Researcher: The target is a thioesterase from a Flavobacteriales bacterium.

Target sequence: MYQKTHTEFFRIRYGETDRMGYAYYGHYAEFFEVARVEFLRKAGLSYKELEERGFLLPVYSYNVKFYKPAFYDDVITVEVKLTEVKASRLVFGYKTFNQDGIQLNEAQTTLVMVSKENGKPTRIPVFFRKLIFGE

Starting minibinder: GEKFERLKRKLRKVGERMKRNPKGFSPRFVAALEELFRRATTERSLKWVITLFENVIKESLQDPNDPSPYDVSESRKLLKEVLEIKRELQ

Structure prediction before any mutation:
Amino acid sequence: MYQKTHTEFFRIRYGETDRMGYAYYGHYAEFFEVARVEFLRKAGLSYKELEERGFLLPVYSYNVKFYKPAFYDDVITVEVKLTEVKASRLVFGYKTFNQDGIQLNEAQTTLVMVSKENGKPTRIPVFFRKLIFGE
Amino acid sequence: GEKFERLKRKLRKVGERMKRNPKGFSPRFVAALEELFRRATTERSLKWVITLFENVIKESLQDPNDPSPYDVSESRKLLKEVLEIKRELQ
Repeated sequence: MYQKTHTEFFRIRYGETDRMGYAYYGHYAEFFEVARVEFLRKAGLSYKELEERGFLLPVYSYNVKFYKPAFYDDVITVEVKLTEVKASRLVFGYKTFNQDGIQLNEAQTTLVMVSKENGKPTRIPVFFRKLIFGE
Repeated sequence: GEKFERLKRKLRKVGERMKRNPKGFSPRFVAALEELFRRATTERSLKWVITLFENVIKESLQDPNDPSPYDVSESRKLLKEVLEIKRELQ
């Protein structure tokens, strides 16, 4: 059902590493956001277009399980896919790999479709469903 | 070995063909693949880069903007070439 994937690439910069020499764990939230935004854009819907239609898609929850670190100058790959759809919620799954194909982490974000007019959760609109699922 | 270098040469040509189609393949993604390709000095890393080529090409075929029949045909040719490289390296 949710067969679409998106692959995103990042090169870890010196300023993105912490005292342990690892890519700081907080930067992964940004990497995953970029991957998710590009997933939706490739599916035909940018966050800007969603907002213009009166909707926002804020993150409700975010979790990460870290297996191995990334280091300065690694070229990492983030694979993102849509794993679950509910009435007002979308769940994205992420896996990160280093340049040798070793998995570094896995993560999940839950996002809620929100009406811009009143700031409250709303049903995922039909135009979104058509673009993402081809319904 | 000679097999390793031959397969790298075949994969490099796939990358060059992708680079000549920036509407089908984002220059940013091609640049990332080229960087990973240059770093691939072991069979493990080459297998991973081949997988990444496969994924990027497959993902280009998911484009909802309905690429022209020629763009789809070229992407399918590239995918077949990558899959053959992958099979030969296994």

Modeller: All structures here are computed, and so is every verdict on whether a change strengthens binding, weakens it or leaves it alone; nothing is measured.

Researcher: The first variant changes Arg28 to His, in the binder's second helix. What happens?

Modeller: Predicted affinity falls. Arg28 forms a salt bridge with the target's Glu8, whereas the shorter, mostly uncharged histidine offers it a hydrogen bond. Losing the charge pairing may be the cost here. The starting design remains our template, the best so far and the base for each change.

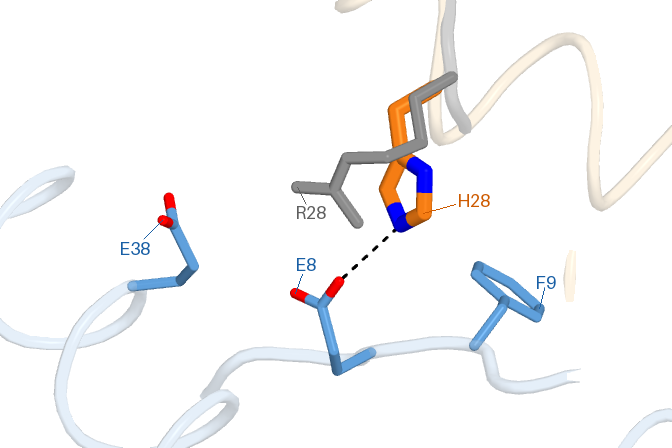
Binder Arg28 to His near the target's Glu8, Phe9 and Glu38, with the old side chain gray, the new one orange and target residues blue. The close-ups each come from a single predicted structure, whose polar contacts are dashed; the description keeps to bonds found in a majority of the models.

Researcher: What about Pro64 to Val, in a binder loop?

Modeller: Predicted affinity rises, and this variant becomes the template. Proline rests against the target's Lys42 and Ala43. Valine keeps the Ala43 contact and adds a hydrogen bond between its backbone and that of Lys42. The binder's Asp63 also settles against Lys42, and its Asn65 bonds to the backbone of the target's Arg41. Replacing proline frees the backbone and supplies an amide hydrogen, which plausibly lets the loop fit better.

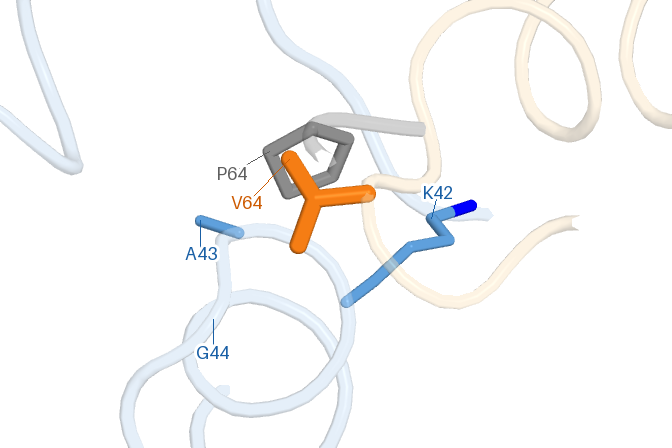
Pro64 to Val, with the target's Lys42, Ala43 and Gly44.

Researcher: And Phe29 to Thr, in the second helix?

Modeller: This gives a rise in predicted affinity, so the template now carries Thr29 along with Val64. Phenylalanine lies across the target's His6, Glu8 and Phe9, while threonine touches only Phe9. The binder's Asp63 gains a salt bridge to the target's Lys4, but the contacts recently made by Val64 and Asn65 disappear. Removing the ring may let the binder seat differently, though the contacts alone do not explain the gain.

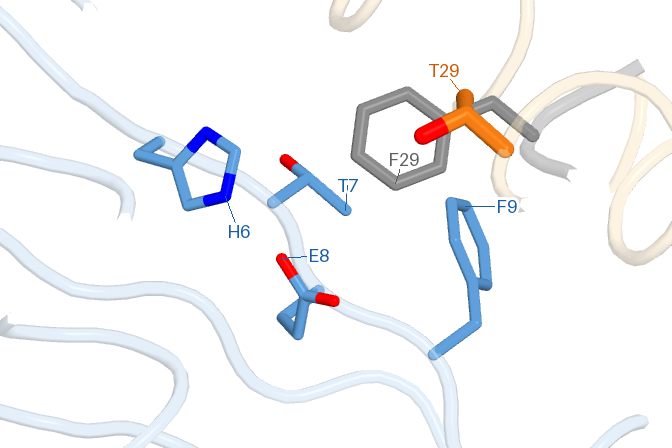
Phe29 to Thr, beside target residues His6, Thr7, Glu8 and Phe9.

Researcher: How does Glu35 to Asp fare in that same helix?

Modeller: Predicted affinity holds about level. Glutamate only grazes the target's Val75, and aspartate brushes Val75 and Arg11, while the binder's Arg39 comes to lean on Val75. Both acids sit at the fringe of the interface, where length seems to matter little. The template keeps Glu35.

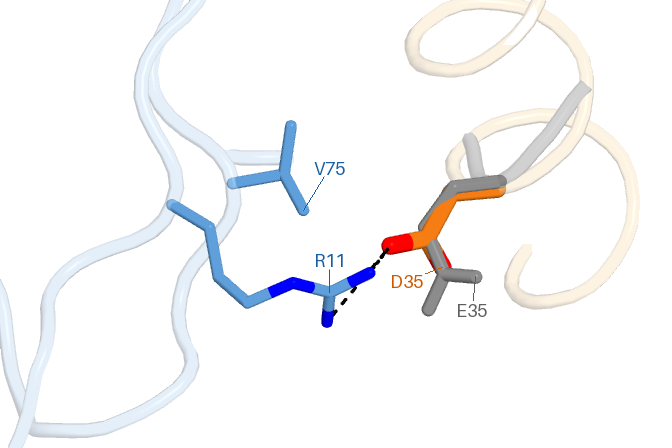
Glu35 to Asp, near the target's Arg11 and Val75.

Researcher: In the binder's third helix, what does Glu59 to Asn do?

Modeller: Predicted affinity falls sharply. Glu59 lies along the target's Thr5, His6 and Thr7, hydrogen bonding to both threonine side chains and to the Thr7 backbone. Asparagine, shorter and neutral, scarcely reaches them. The binder also loses the bond from Gln62 to the Thr5 backbone, the Asp63 bridge to Lys4, and the contact of Trp48 with the target's Gln99. I infer that the glutamate anchors this end of the helix.

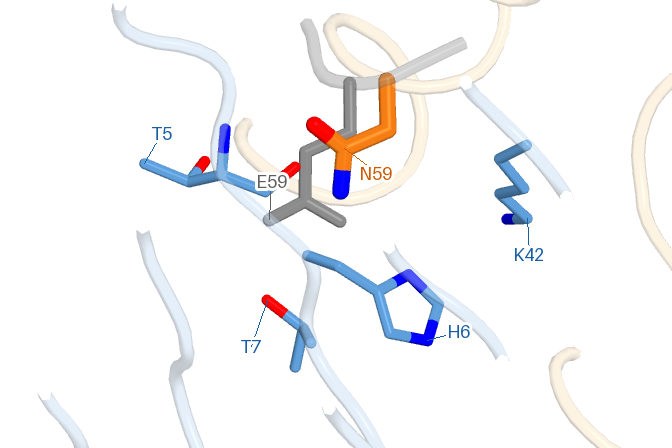
Glu59 to Asn, with the target's Thr5, His6, Thr7 and Lys42.

Researcher: What comes of Thr41 to Lys, in a binder loop?

Modeller: There is no real shift in predicted affinity. Neither residue makes lasting contact with the target, so the added charge presumably has no partner there. Thr41 stays.

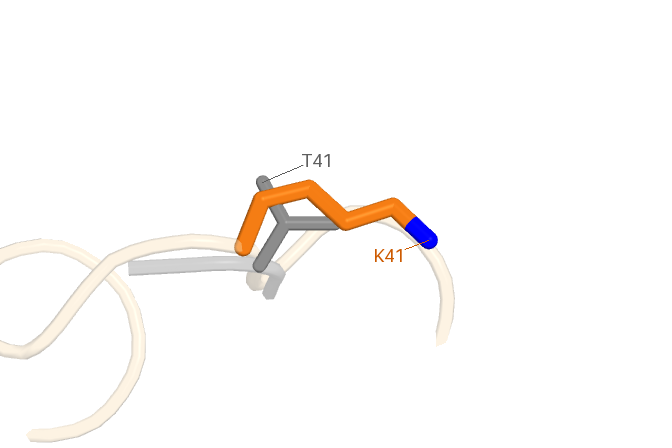
Thr41 to Lys, with no target residue near enough to draw.

Researcher: Suppose we change the binder's Glu59 to Leu?

Modeller: The result is a large fall in predicted affinity. Leucine has no polar group to bond with the target's Thr5 and Thr7, and it only skims those residues, His6 and Lys42. The binder's Gln62 and Asp63 again lose their links to Thr5 and Lys4. Hydrophobic bulk appears to be a poor substitute at this polar patch.

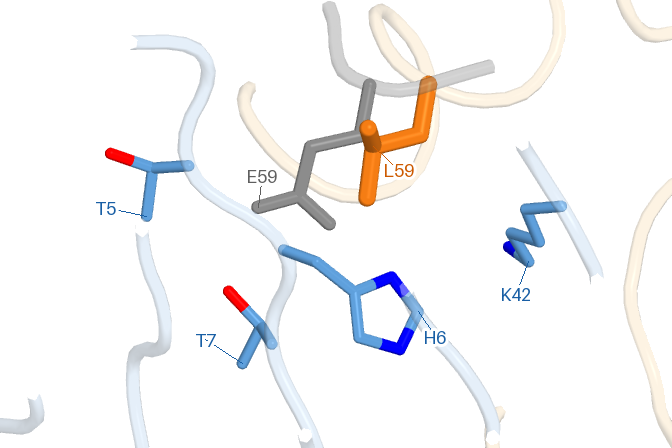
Glu59 to Leu, alongside the target's Thr5, His6, Thr7 and Lys42.

Researcher: And Gln90 to Ala, at the binder's C-terminus?

Modeller: Predicted affinity is essentially unchanged, which fits a position where neither side chain engages the target. The template retains Gln90.

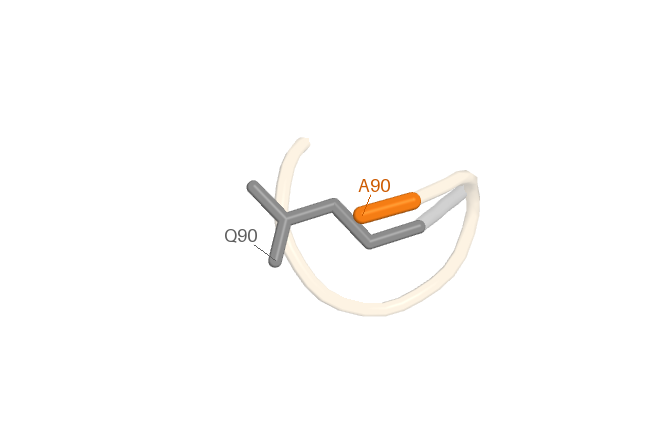
Gln90 to Ala, with no target residue within drawing range.

Researcher: What does Arg28 to His do on the present template, with Thr29 and Val64 in place?

Modeller: This time predicted affinity stays about the same. The salt bridge to the target's Glu8 again gives way to a hydrogen bond, but histidine now also bonds to the backbone of the target's Phe9. That may compensate, perhaps helped by the smaller neighbour at binder position 29. The same change can evidently fare differently as its surroundings change. Arg28 stays in the template.

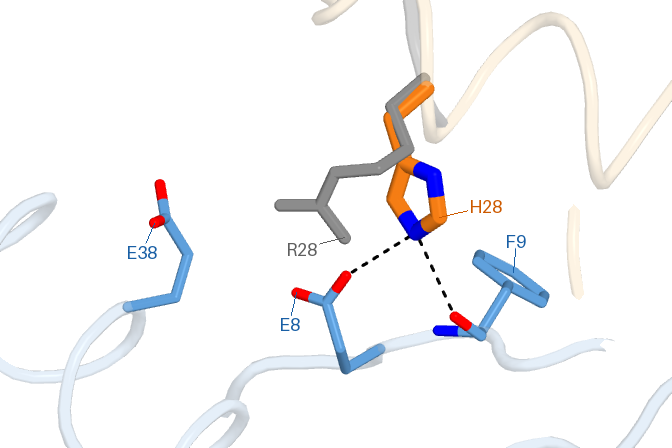
Arg28 to His, shown with the target's Glu8, Phe9 and Glu38.

Researcher: How about Glu59 to Arg in the binder?

Modeller: Predicted affinity falls, though less than with asparagine or leucine. Arginine gives up the bonds to the target's Thr5 and Thr7, instead hydrogen bonding to His6 and the Phe39 backbone and lying against His6 and Lys42. The binder's Gly24 and Arg28 gain bonds to the target's Lys42 and Phe9 backbone respectively, while Gln62 loses its bond to Thr5. The new contacts seem to repay only part of the loss.

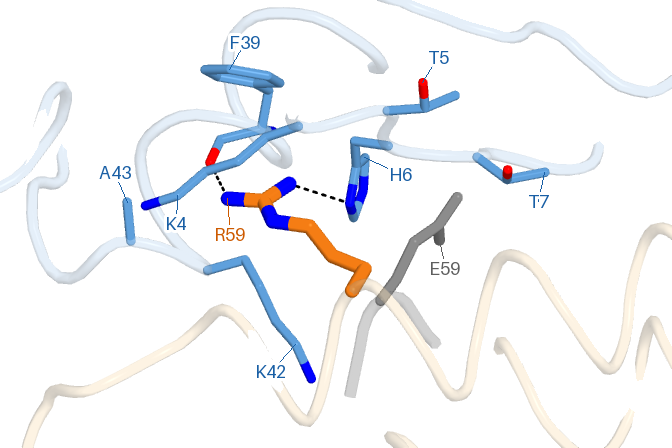
Glu59 to Arg, among the target's Lys4, Thr5, His6, Thr7, Phe39, Lys42 and Ala43.

Researcher: And the binder's Glu59 to Ala?

Modeller: Here predicted affinity falls steeply. Alanine retains only a faint touch on the target's Thr5, and the links from the binder's Gln62 and Asp63 to Thr5 and Lys4 go too. Since alanine adds no bulk, this suggests that the missing glutamate interactions are enough to cause the damage.

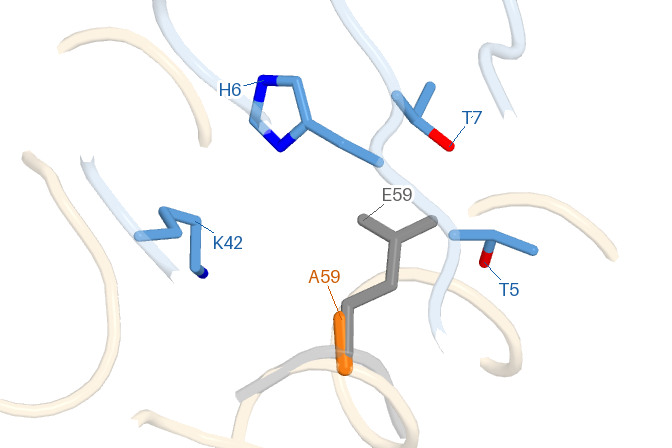
Glu59 to Ala, with target residues Thr5, His6, Thr7 and Lys42.

Researcher: What is the effect of Arg39 to Glu, in the binder's second helix?

Modeller: It brings a fall in predicted affinity. Arginine holds the target's Asp73 through a salt bridge and a hydrogen bond to its backbone. Glutamate pairs with the target's Arg11 instead. One salt bridge replaces another, but the backbone bond is lost and an acid now sits near Asp73, which probably makes the trade unfavorable.

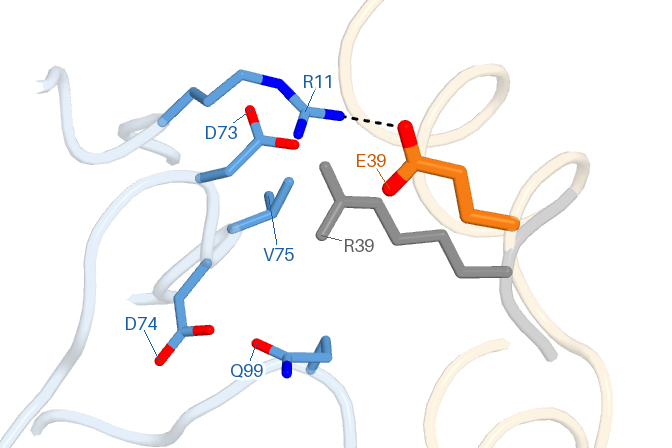
Arg39 to Glu, near the target's Arg11, Asp73, Asp74, Val75 and Gln99.

Researcher: What about Trp48 to Leu, in the third helix?

Modeller: Predicted affinity falls with that change. Tryptophan spreads over the target's Thr77, Phe97, Gln99, Asp100 and Gly101, and hydrogen bonds to the Asn98 backbone. Leucine reaches only Asp100 and Gly101, and the binder's Leu52 loses touch with Thr77. The site appears to suit a broad ring with a hydrogen bond donor, and leucine supplies neither.

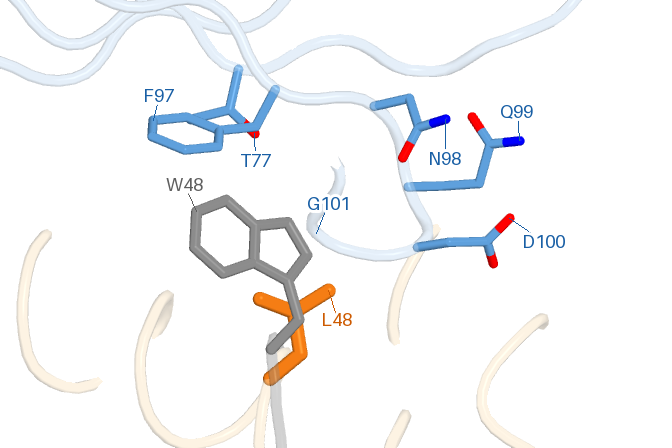
Trp48 to Leu, with the target's Thr77 and the stretch from Phe97 to Gly101.

Researcher: One helical turn along, how does Leu52 to Trp do?

Modeller: Predicted affinity falls a long way. Leucine nestles against the target's Phe9 and Thr77. Tryptophan leaves Phe9 and lies against Thr77, Gln99 and Gly101, ground that the binder's Trp48 already uses. Trp48 in turn loses Thr77, Phe97 and its bond to Asn98, so the two large rings probably compete for space.

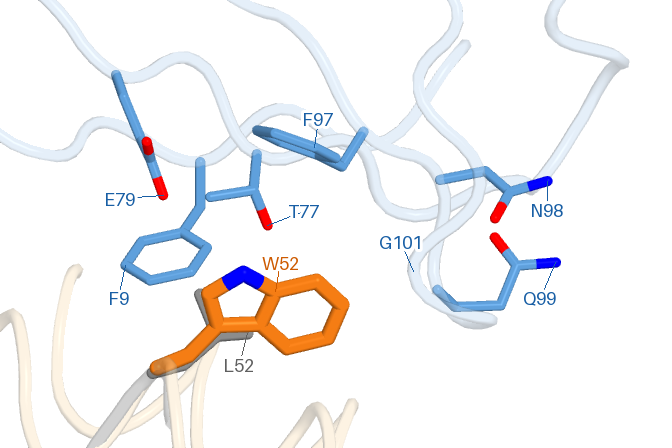
Leu52 to Trp, with the target's Phe9, Thr77, Glu79, Phe97, Asn98, Gln99 and Gly101.

Researcher: And the binder's Glu35 to Tyr?

Modeller: The variant's predicted affinity falls. Where glutamate hardly meets the target, tyrosine lies against Arg11 and Val75 and hydrogen bonds to Arg11 and the Asp73 backbone. However, the binder's Arg39 loses both its salt bridge and its hydrogen bond to Asp73. Tyrosine seems to gain its contacts by displacing a more useful neighbour.

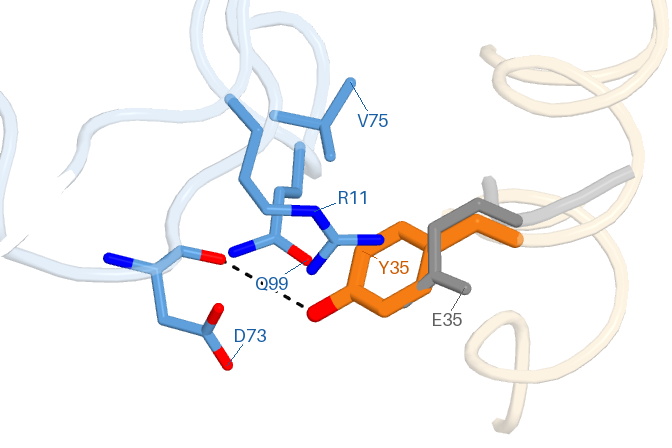
Glu35 to Tyr, beside the target's Arg11, Asp73, Val75 and Gln99.

Researcher: What happens with Glu59 to Asp in the binder?

Modeller: Predicted affinity falls, but less than with asparagine, leucine or alanine. Aspartate preserves the hydrogen bonds to the target's Thr5 and Thr7, though its close packing shrinks to His6. The binder's Gln62 and Asp63 lose their links to Thr5 and Lys4, and Trp48 loses the target's Gln99. Val64 regains the target's Lys42 and Ala43, and the binder's Arg39 meets Gln99, without making up the difference. The carboxylate appears to provide the bonds, and glutamate's extra length the spacing that suits its neighbours.

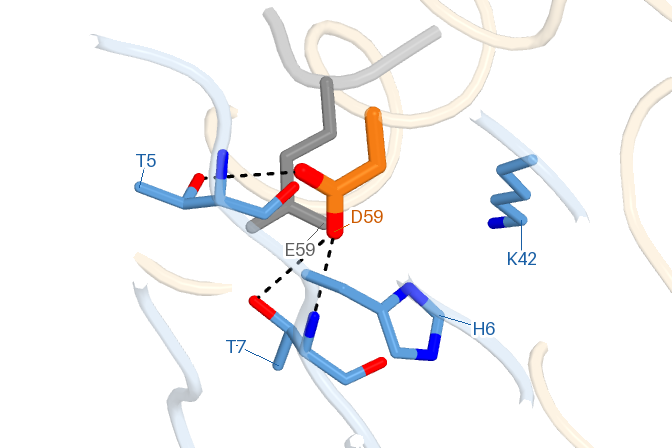
Glu59 to Asp, next to the target's Thr5, His6, Thr7 and Lys42.

Researcher: In the binder's third helix, what does Val56 to Tyr give?

Modeller: A large fall in predicted affinity. Valine sits against the target's Phe9, while tyrosine finds no stable contact. The binder's Thr29 and Leu52 also come off Phe9, and Leu52 off Thr77, although Arg39 picks up the target's Val75. The ring is probably too big for this spot and upsets the cluster around Phe9.

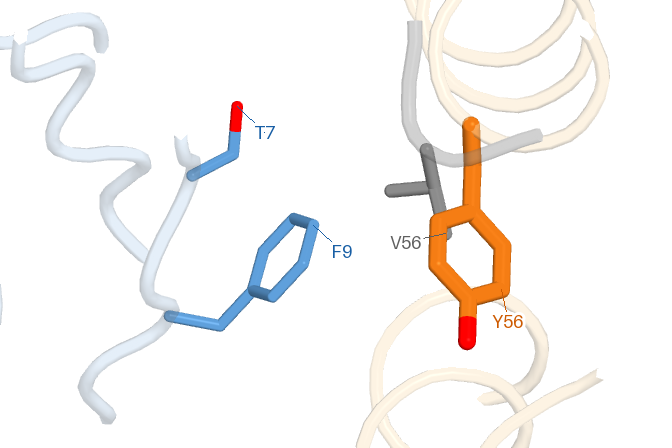
Val56 to Tyr, with the target's Thr7 and Phe9.

Researcher: And Leu36 to Trp, in the second helix?

Modeller: Predicted affinity falls heavily. Leucine touches the target's Phe9, Val75 and Gln99. Tryptophan keeps Phe9 and Val75 and trades Gln99 for Ile76 and Thr77, while the binder's Arg39 gains Val75. But the binder's Thr29 and Leu52 lose Phe9, and Trp48 loses Thr77. The bulky ring likely wedges its neighbours away from the target.

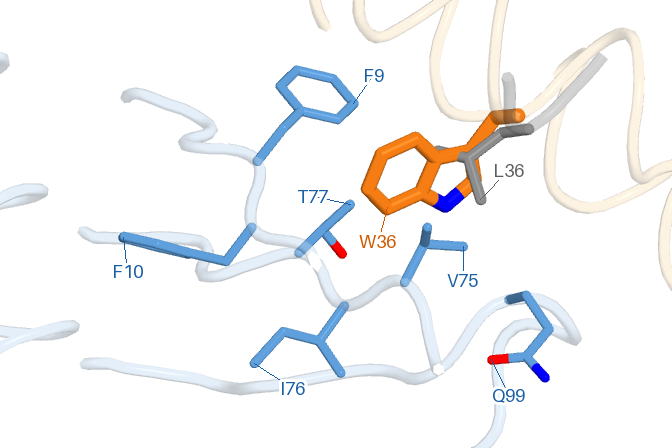
Leu36 to Trp, among the target's Phe9, Phe10, Val75, Ile76, Thr77 and Gln99.

Researcher: What about the binder's Leu36 to Ile?

Modeller: Predicted affinity is about even with the template's. Isoleucine makes the same contacts with the target's Phe9, Val75 and Gln99, and the binder's Arg28 adds a bond to the Phe9 backbone. An aliphatic side chain of this size seems to fit with either branching. Leu36 stays.

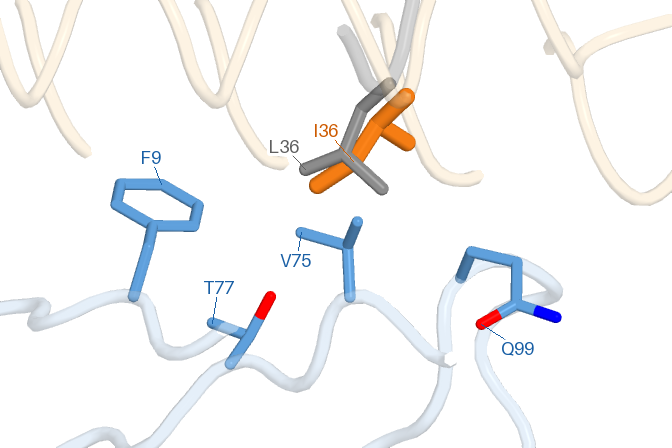
Leu36 to Ile, with the target's Phe9, Val75, Thr77 and Gln99.

Researcher: Which design comes out best overall?

Modeller: The template carrying Pro64 to Val and Phe29 to Thr. Its predicted affinity is far above the starting design's, and its interface is modelled with confidence.

Final sequence: GEKFERLKRKLRKVGERMKRNPKGFSPRTVAALEELFRRATTERSLKWVITLFENVIKESLQDVNDPSPYDVSESRKLLKEVLEIKRELQ

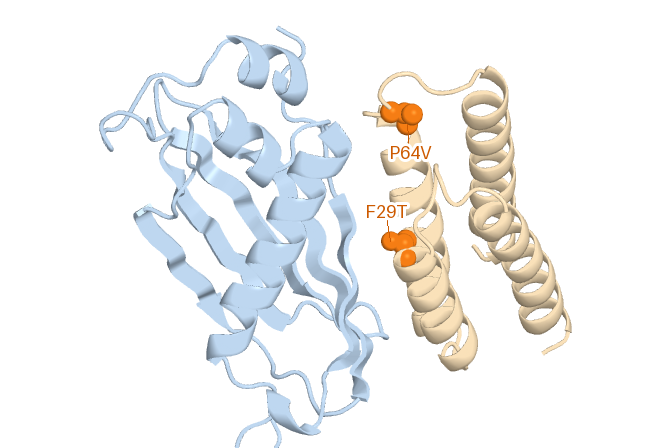
The whole final complex, with the target pale blue, the binder pale orange and the side chains that differ from the start as orange spheres.

Researcher: So what does this target want from a binder?

Modeller: The predictions favor compact side chains around the target's Phe9, supplied by the binder's Thr29, Ala32, Leu33, Leu36, Leu52 and Val56. Isoleucine serves equally at 36, but large aromatics at 36, 52 or 56 are best avoided, and threonine beats phenylalanine at 29. A broad ring is favored at binder position 48, where tryptophan covers the target's Thr77 and its Phe97 to Gly101 stretch.

Around that core, they favor Glu59 for bonding to the target's Thr5 and Thr7, ahead of every replacement tried, and Arg39 for holding the target's Asp73, without a bulky neighbour at 35. The binder's Arg44, Gln62 and Asp63 add polar links to the target's Asp100, Thr5 and Lys4, though they are not varied themselves. Valine is preferred to proline at binder position 64, arginine or histidine suits 28 in the final setting, and the changes at 41 and 90 make little predicted difference.